Q: The target is a bacterial transcriptional regulator, with this sequence: MPLTRAFKETVMARVKSDRQFRHSLLREGVECLLSGDLDAGKLVLRDFIKATVGFSALSKAVKIPEKSLIRMFGPSGNPQAKKLFRVVAFLQRGEGIRFEVKPRKAA

The starting design is an 82-residue minibinder: SEEELKEIKKKIVSKILNFINSLIEAKKKGDPKGNLSEKQKEKILKIFLILFPIILEVGSKELLAKLMKIHSKFTKTYYGID

Structure prediction before any mutation:
Amino acid sequence: MPLTRAFKETVMARVKSDRQFRHSLLREGVECLLSGDLDAGKLVLRDFIKATVGFSALSKAVKIPEKSLIRMFGPSGNPQAKKLFRVVAFLQRGEGIRFEVKPRKAA
Amino acid sequence: SEEELKEIKKKIVSKILNFINSLIEAKKKGDPKGNLSEKQKEKILKIFLILFPIILEVGSKELLAKLMKIHSKFTKTYYGID
């Protein structure tokens, strides 16, 4: 099914080579979570993880079993808040960034 | 001007993504509007490839993540791919 993979492979290659793009993707994943769209946030973060640290290295760094991490970010995953934010914190540190939250008025 | 063109491109890309999302939501609800032929599904997969460089050109971080999100929803809904 190469056409069904073509876009994701193109994006993942860009995540690996473009620091600005990579940081924007991580931010948007977190913003999806903050908006209550857990399914979208998990999928975006899954792609980020696959393209950067990978689940094996992530597992060792955050001390969560690899299969549990894969399940957390999978279609049926319902991650505990403590574990989810441990992962988010690690990803920010690995990129050398820290996101700030600013409220804005609804249009 | 160049900035006006970028804003028009952003609006067009956003409308295309919203349309694709509406098809996904229709499919989830069992609405016939979401029933796509194999040819139509392949056309939409190609549209994601076309939109990617346009989004990079206009520099919209929000549209970029939206593109990725909607692509993932589309492939999950119509192809069962996680």

Where do the two meet?

A: The binder's second and third helices lie against a mostly helical site. Helix 2 runs along target L3, T4, A6 and F7 toward R14 and F21. Helix 3 also meets target F7 and F21, and reaches L25, E28, A40 and L43. All structures and outcomes here come from computed predictions, not from measurements.

Q: Call the best design so far the parent. If I introduce L45Q into the binder, does predicted binding go down?

A: Yes, it drops. In helix 2, L45 rests against target L3 and T4. With glutamine there is no reliable model of the complex, so I can only infer that a polar amide is a poor partner for the target's leucine.

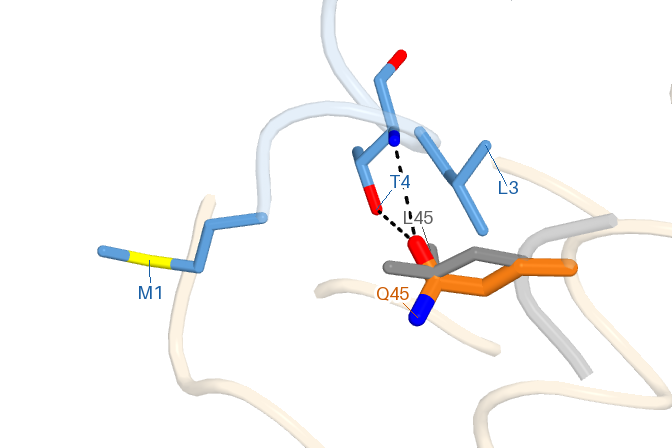
L45Q, with the old side chain in gray, the new one in orange, and target M1, L3 and T4 in blue. Here and below, any dashes link polar atoms that lie close in one sampled model; only those that persist from model to model count as bonds in the text.

Q: Does L64V make this a better binder?

A: Yes, a far better one in the prediction, and it becomes the parent. Both leucine and valine at this helix 3 position touch target F21. Elsewhere, binder L56 gains target F21 and binder K61 gains target R27 and E28, while binder D82 loses a backbone hydrogen bond to target R46. The shorter side chain may let the helices settle closer to the target.

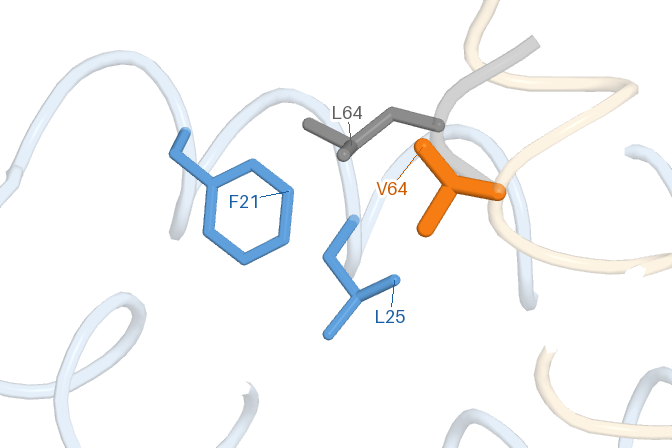
L64V beside target F21 and L25.

Q: Characterise the binding outcome of E62K+K69L.

A: Improved predicted binding, so both helix 3 edits carry forward. E62 only grazes target E28, whereas K62 lies against it, replacing a like charge with an opposite one. Position 69 trades a salt bridge with target D37 for leucine contacts with D39, A40 and L43. This candidate alone cannot divide the credit.

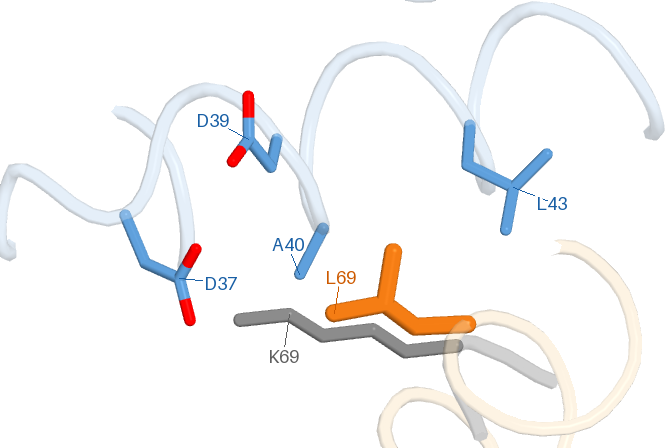
K69L among target D37, D39, A40 and L43.

Q: So if I introduce L45W, does binding go down?

A: Yes, it is predicted to drop sharply. Tryptophan keeps leucine's contacts with target L3 and T4, but binder I81 loses T4, and both it and binder Y79 now meet target M1. The bulky ring may displace the binder's nearby C-terminal end.

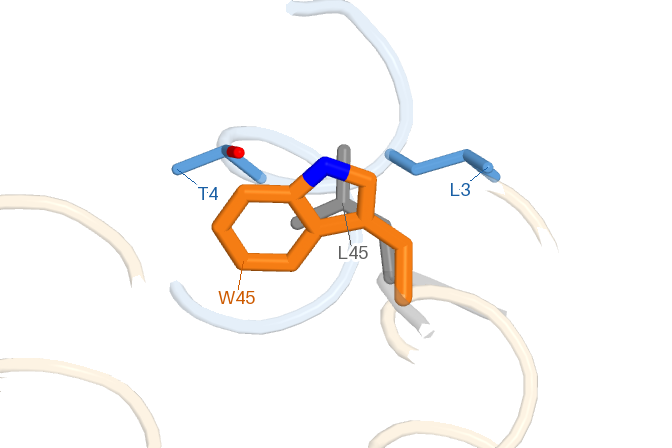
L45W next to target L3 and T4.

Q: Does H71L make the parent a better binder?

A: No, a far worse one by prediction. H71, in helix 3, sits against target F7, and the leucine candidate cannot be placed on the target with confidence. Having a phenylalanine nearby does not seem enough to make a purely hydrophobic residue suitable.

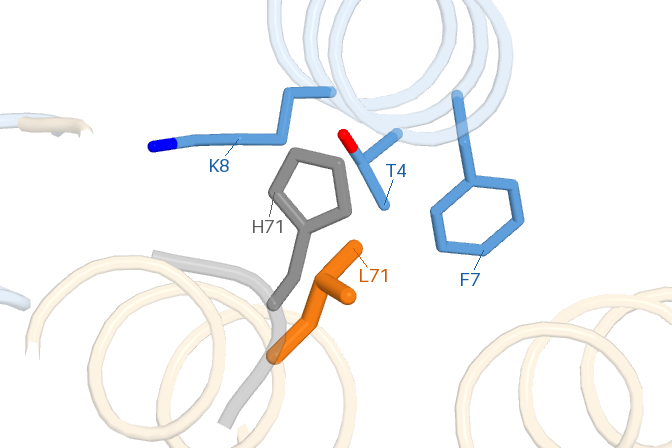
H71L with target T4, F7 and K8.

Q: Characterise the outcome of H71V.

A: Severely impaired binding is predicted. Again, no dependable model shows what replaces histidine's contact with target F7. Since two aliphatic side chains of different sizes both fare badly, histidine's polarity or flat shape may matter.

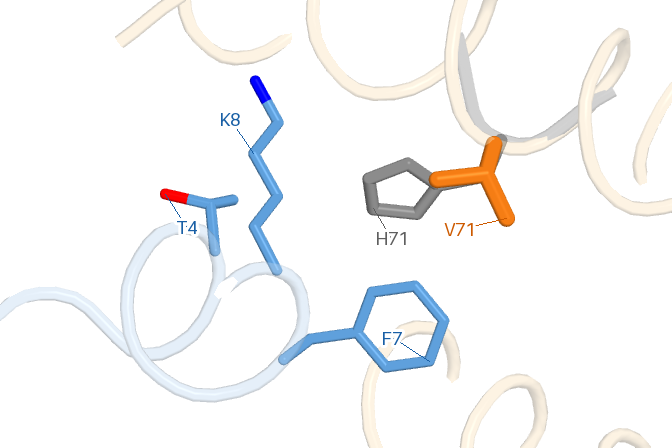
H71V with target T4, F7 and K8.

Q: If I introduce L45P+K76L, does binding go down?

A: Yes, computed binding falls steeply. Proline still touches target L3 and T4, and L76 in helix 3 meets target P75 more fully than lysine does. Binder H71 gains target T4 and K8, including a hydrogen bond to the T4 backbone, but binder E42, M68 and I81 lose target L3, F7 and T4, respectively. Proline lacks the backbone NH that a helix relies on and may distort helix 2, though its effect is not isolated.

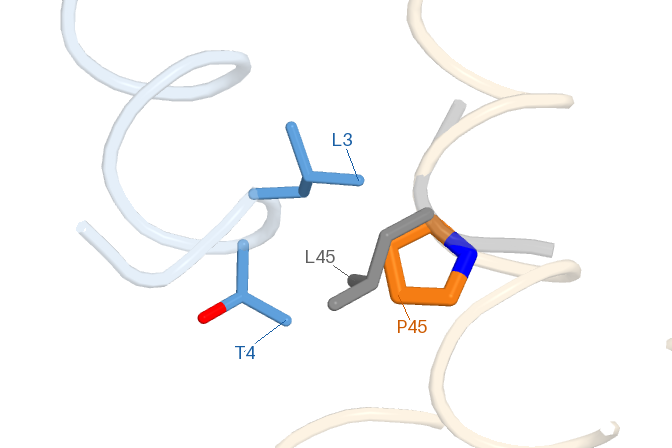
L45P beside target L3 and T4.

Q: Does K62E make this a better binder?

A: No, it is predicted to be much worse. Restoring glutamate leaves only a glancing contact with target E28. Binder K61 also loses a salt bridge with target E31, and binder L69 loses target L43, although binder D82 gains target P75. This isolates one half of the earlier pair: with L69 present, K62 matters, plausibly because its positive charge suits this acidic stretch of the target.

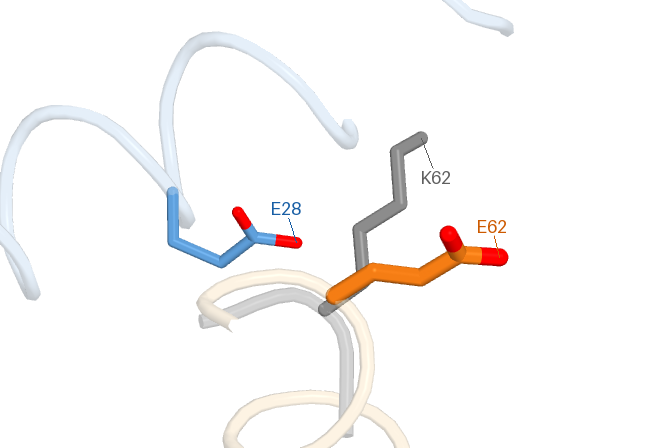
K62E near target E28.

Q: Characterise the binding outcome of L49Y.

A: Greatly impaired binding, as modelled. L49 in helix 2 touches both target A6 and F7, while tyrosine keeps only A6. Its long, hydroxyl-tipped ring probably fits poorly in the space beside F7.

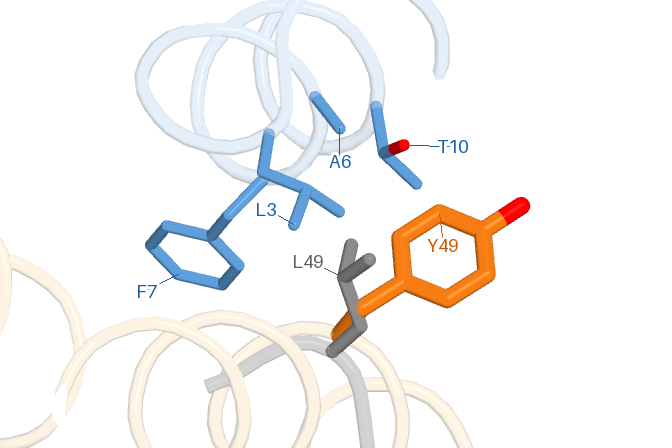
L49Y among target L3, A6, F7 and T10.

Q: So if I introduce E42L+F48Q, does binding go down?

A: Yes, a large drop is predicted. Both sit in helix 2. Position 42 keeps target L3, but Q48 scarcely reaches target F7, which F48 lies against. Binder F52 loses F7 too, and binder K61 exchanges target E28 and E31 for S24, while binder H71 and T75 gain target T4. Thinner aromatic packing around F7 is a likely cause, but neither edit is tested alone.

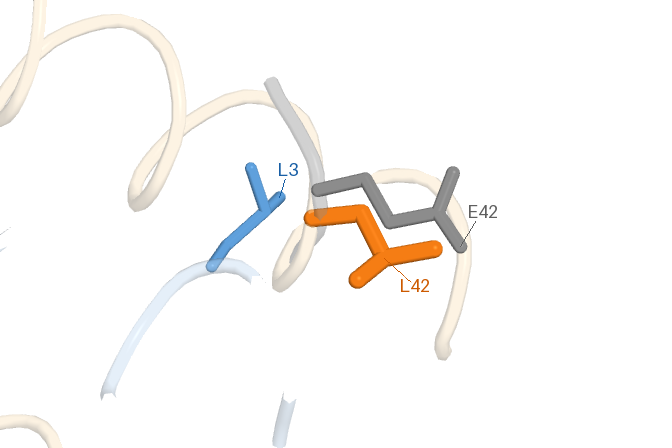
E42L next to target L3.

Q: Does F52W make the parent a better binder?

A: No, a worse one in the prediction. From helix 2, F52 spans target F7, T10, V11 and F21. Tryptophan keeps these and adds R14, while binder K61 gains target S24 and loses its salt bridge with E31. The larger ring may shift its surroundings, so touching more of the target need not mean a better fit.

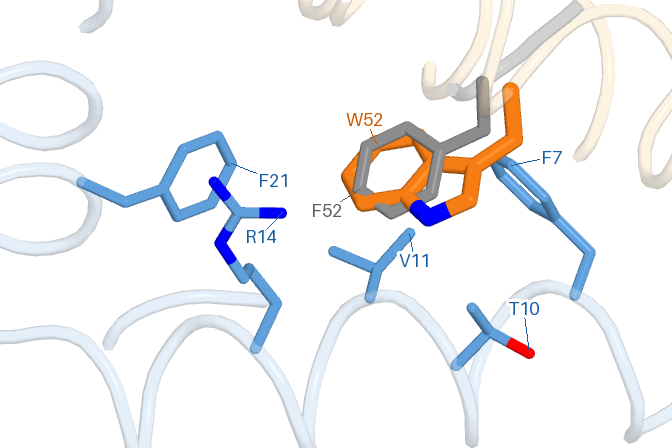
F52W among target F7, T10, V11, R14 and F21.

Q: Characterise the outcome of L45F.

A: Essentially unchanged predicted binding, and the parent keeps leucine. Phenylalanine meets the same target residues, L3 and T4. Taken with glutamine and tryptophan, this suggests that position 45 prefers a hydrophobic side chain, up to a size limit.

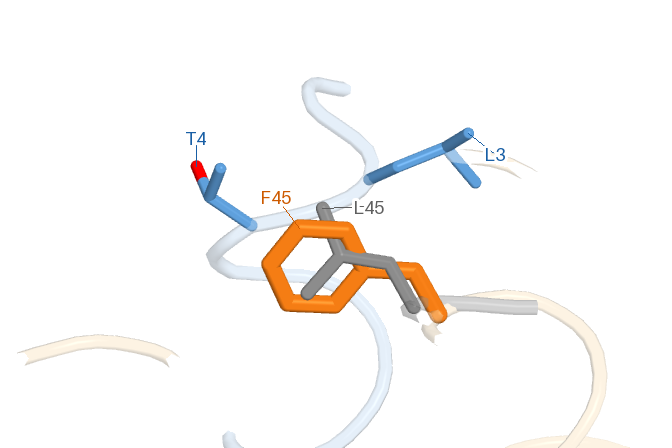
L45F beside target L3 and T4.

Q: If I introduce L56W+M68I, does binding go down?

A: Yes, modelled binding drops a long way. In helix 2, W56 keeps target F21 and adds R14. In helix 3, M68 reaches target F7, V11, L25, V44 and D47, whereas isoleucine retains only F7 and V44. Binder L69 also loses target L43, and binder K61 gains target S24. A short, branched residue may leave methionine's space underfilled, though the tryptophan could also be responsible.

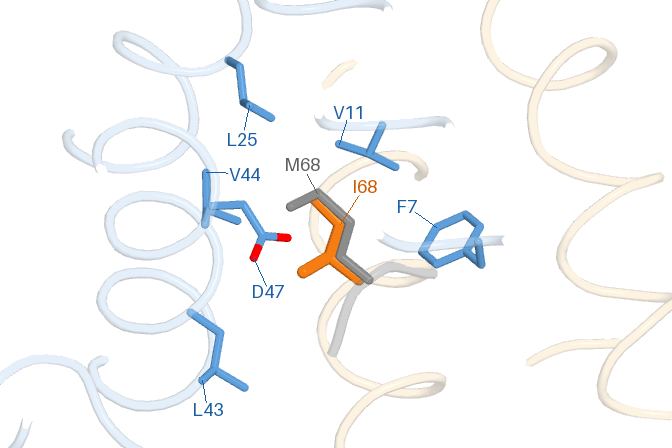
M68I among target F7, V11, L25, L43, V44 and D47.

Q: Does F52Q+M68L make this a better binder?

A: No, a far worse one is predicted. In the parent, both residues cover target F7 and V11, and this candidate has no trustworthy bound structure for comparison. Losing the aromatic ring, losing methionine's reach, or both could undermine the hydrophobic centre of the interface.

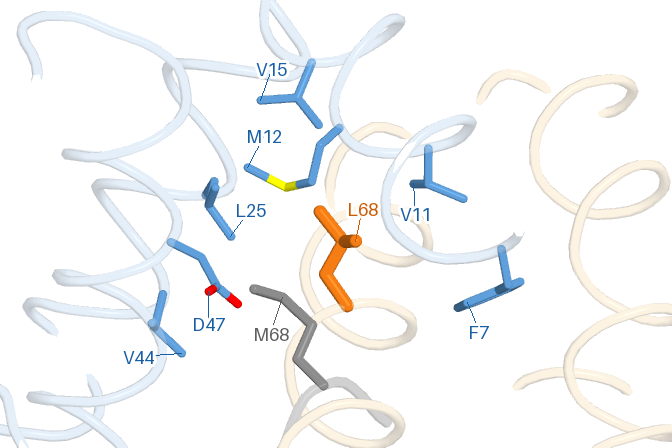
M68L with nearby target residues including F7, V11, L25 and V44.

Q: Characterise the binding outcome of K61M.

A: Improved predicted binding, making this the new parent. K61 in helix 3 touches target R27 and E28 and forms a salt bridge with E31. Methionine keeps E28 and exchanges the others for F21, S24 and L25. Covering that largely nonpolar patch appears to be worth more than the salt bridge, whose charges water can also satisfy.

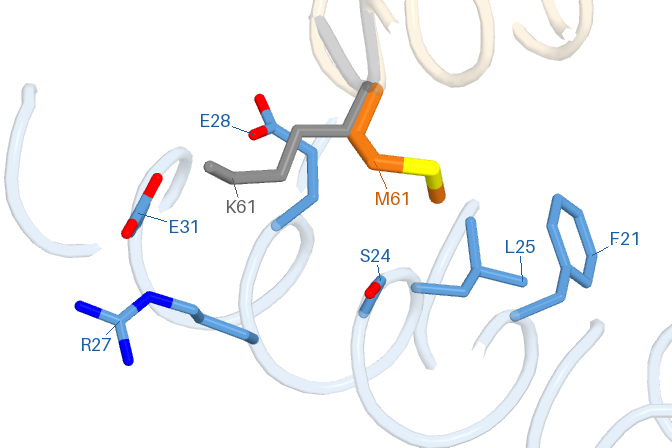
K61M among target F21, S24, L25, R27, E28 and E31.

Q: So if I introduce L69M, does binding go down?

A: No, it holds about steady in the prediction, and L69 stays. Methionine meets target D39, A40 and L43 just as leucine does, although binder S72 loses L43. This patch seems to accept either medium-sized hydrophobic side chain.

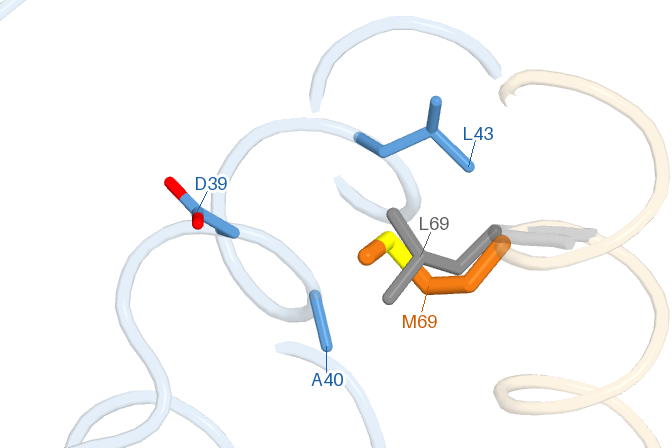
L69M beside target D39, A40 and L43.

Q: Does L49I+L67I make the parent a better binder?

A: No, it is predicted to be much the same, so neither edit is kept. Position 49 still touches target A6 and F7, and position 67, in helix 3, still touches F7. Isoleucine preserves leucine's size and hydrophobicity, which may explain why the pair is tolerated when tyrosine at 49 is not.

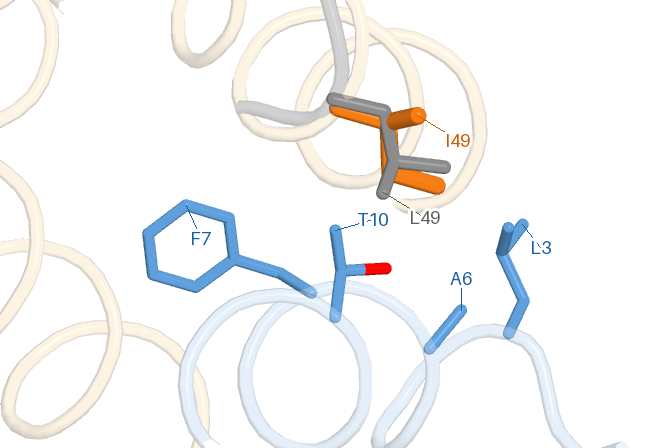
L49I among target L3, A6, F7 and T10.

Q: Characterise the outcome of M61N+L67M.

A: Impaired binding, as computed. N61 keeps target S24 and E28 but loses F21 and L25, while position 67 stays against target F7. The contacts point to the short, polar asparagine leaving the hydrophobic patch uncovered, but a contribution from M67 cannot be excluded.

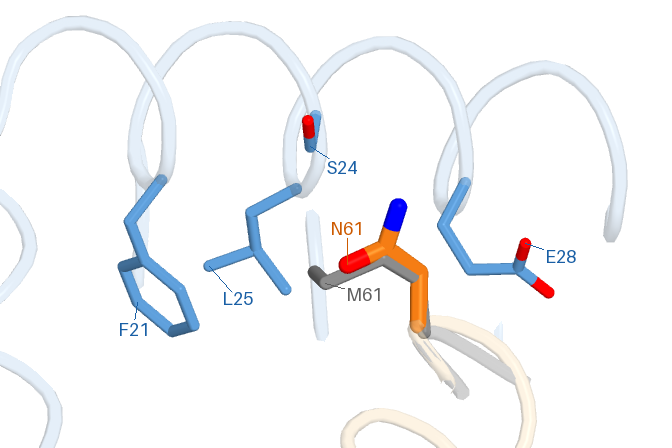
M61N near target F21, S24, L25 and E28.

Q: If I introduce H71N, does binding go down?

A: No, predicted binding holds roughly steady, and the parent keeps H71. Asparagine preserves the contact with target F7. Like histidine, and unlike leucine or valine, it has a flat polar group, which may be what this position needs. The contact alone does not explain that preference.

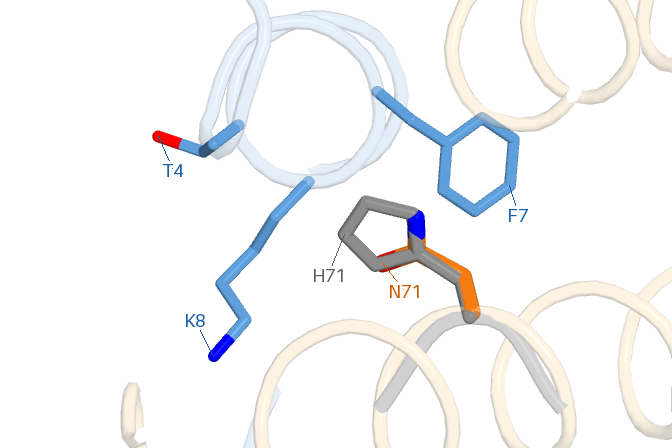
H71N with target T4, F7 and K8.

Q: Which design ranks best overall?

A: The one carrying K61M+E62K+L64V+K69L. Its predicted binding is far better than the starting design's, and its interface is modelled with confidence. Its sequence is: SEEELKEIKKKIVSKILNFINSLIEAKKKGDPKGNLSEKQKEKILKIFLILFPIILEVGSMKLVAKLMLIHSKFTKTYYGID

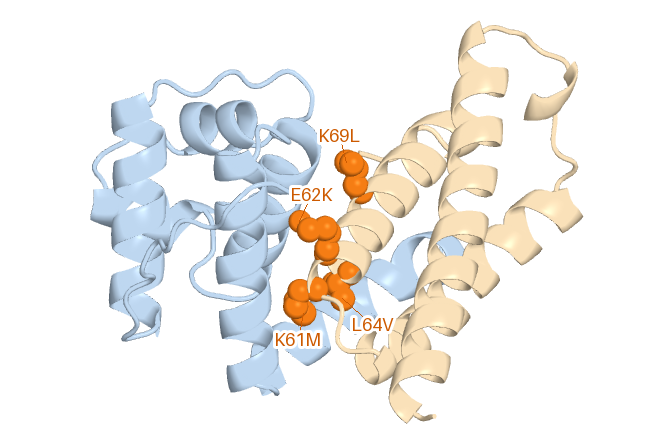
The whole final complex, with the target in pale blue, the binder in pale orange, and the side chains changed by K61M+E62K+L64V+K69L as orange spheres.

Q: What does this target want from a binder?

A: The predictions favor closely fitted hydrophobic cover over target F7, V11, F21 and L25. Binder F52 and M68 span that surface, with F48, L49 and L67 gathered around target F7. The case for F48 and M68 rests on their contacts and on paired edits. Near target F21, the favored binder residues are a small valine at 64 and a long, nonpolar methionine at 61.

Around that centre, the predictions favor leucine or phenylalanine at binder position 45 against target L3, a positive lysine at 62 facing target E28, and a polar histidine or asparagine at 71. Leucine and methionine serve about equally at 69.

They disfavor oversized rings, namely tryptophan at 45 or 52 and tyrosine at 49, along with glutamine at 45, glutamate at 62, and leucine or valine at 71. With less certainty, since the edits come in pairs, they also argue against proline in helix 2, shorter branched residues at 68, and polar amides at 48, 52 or 61.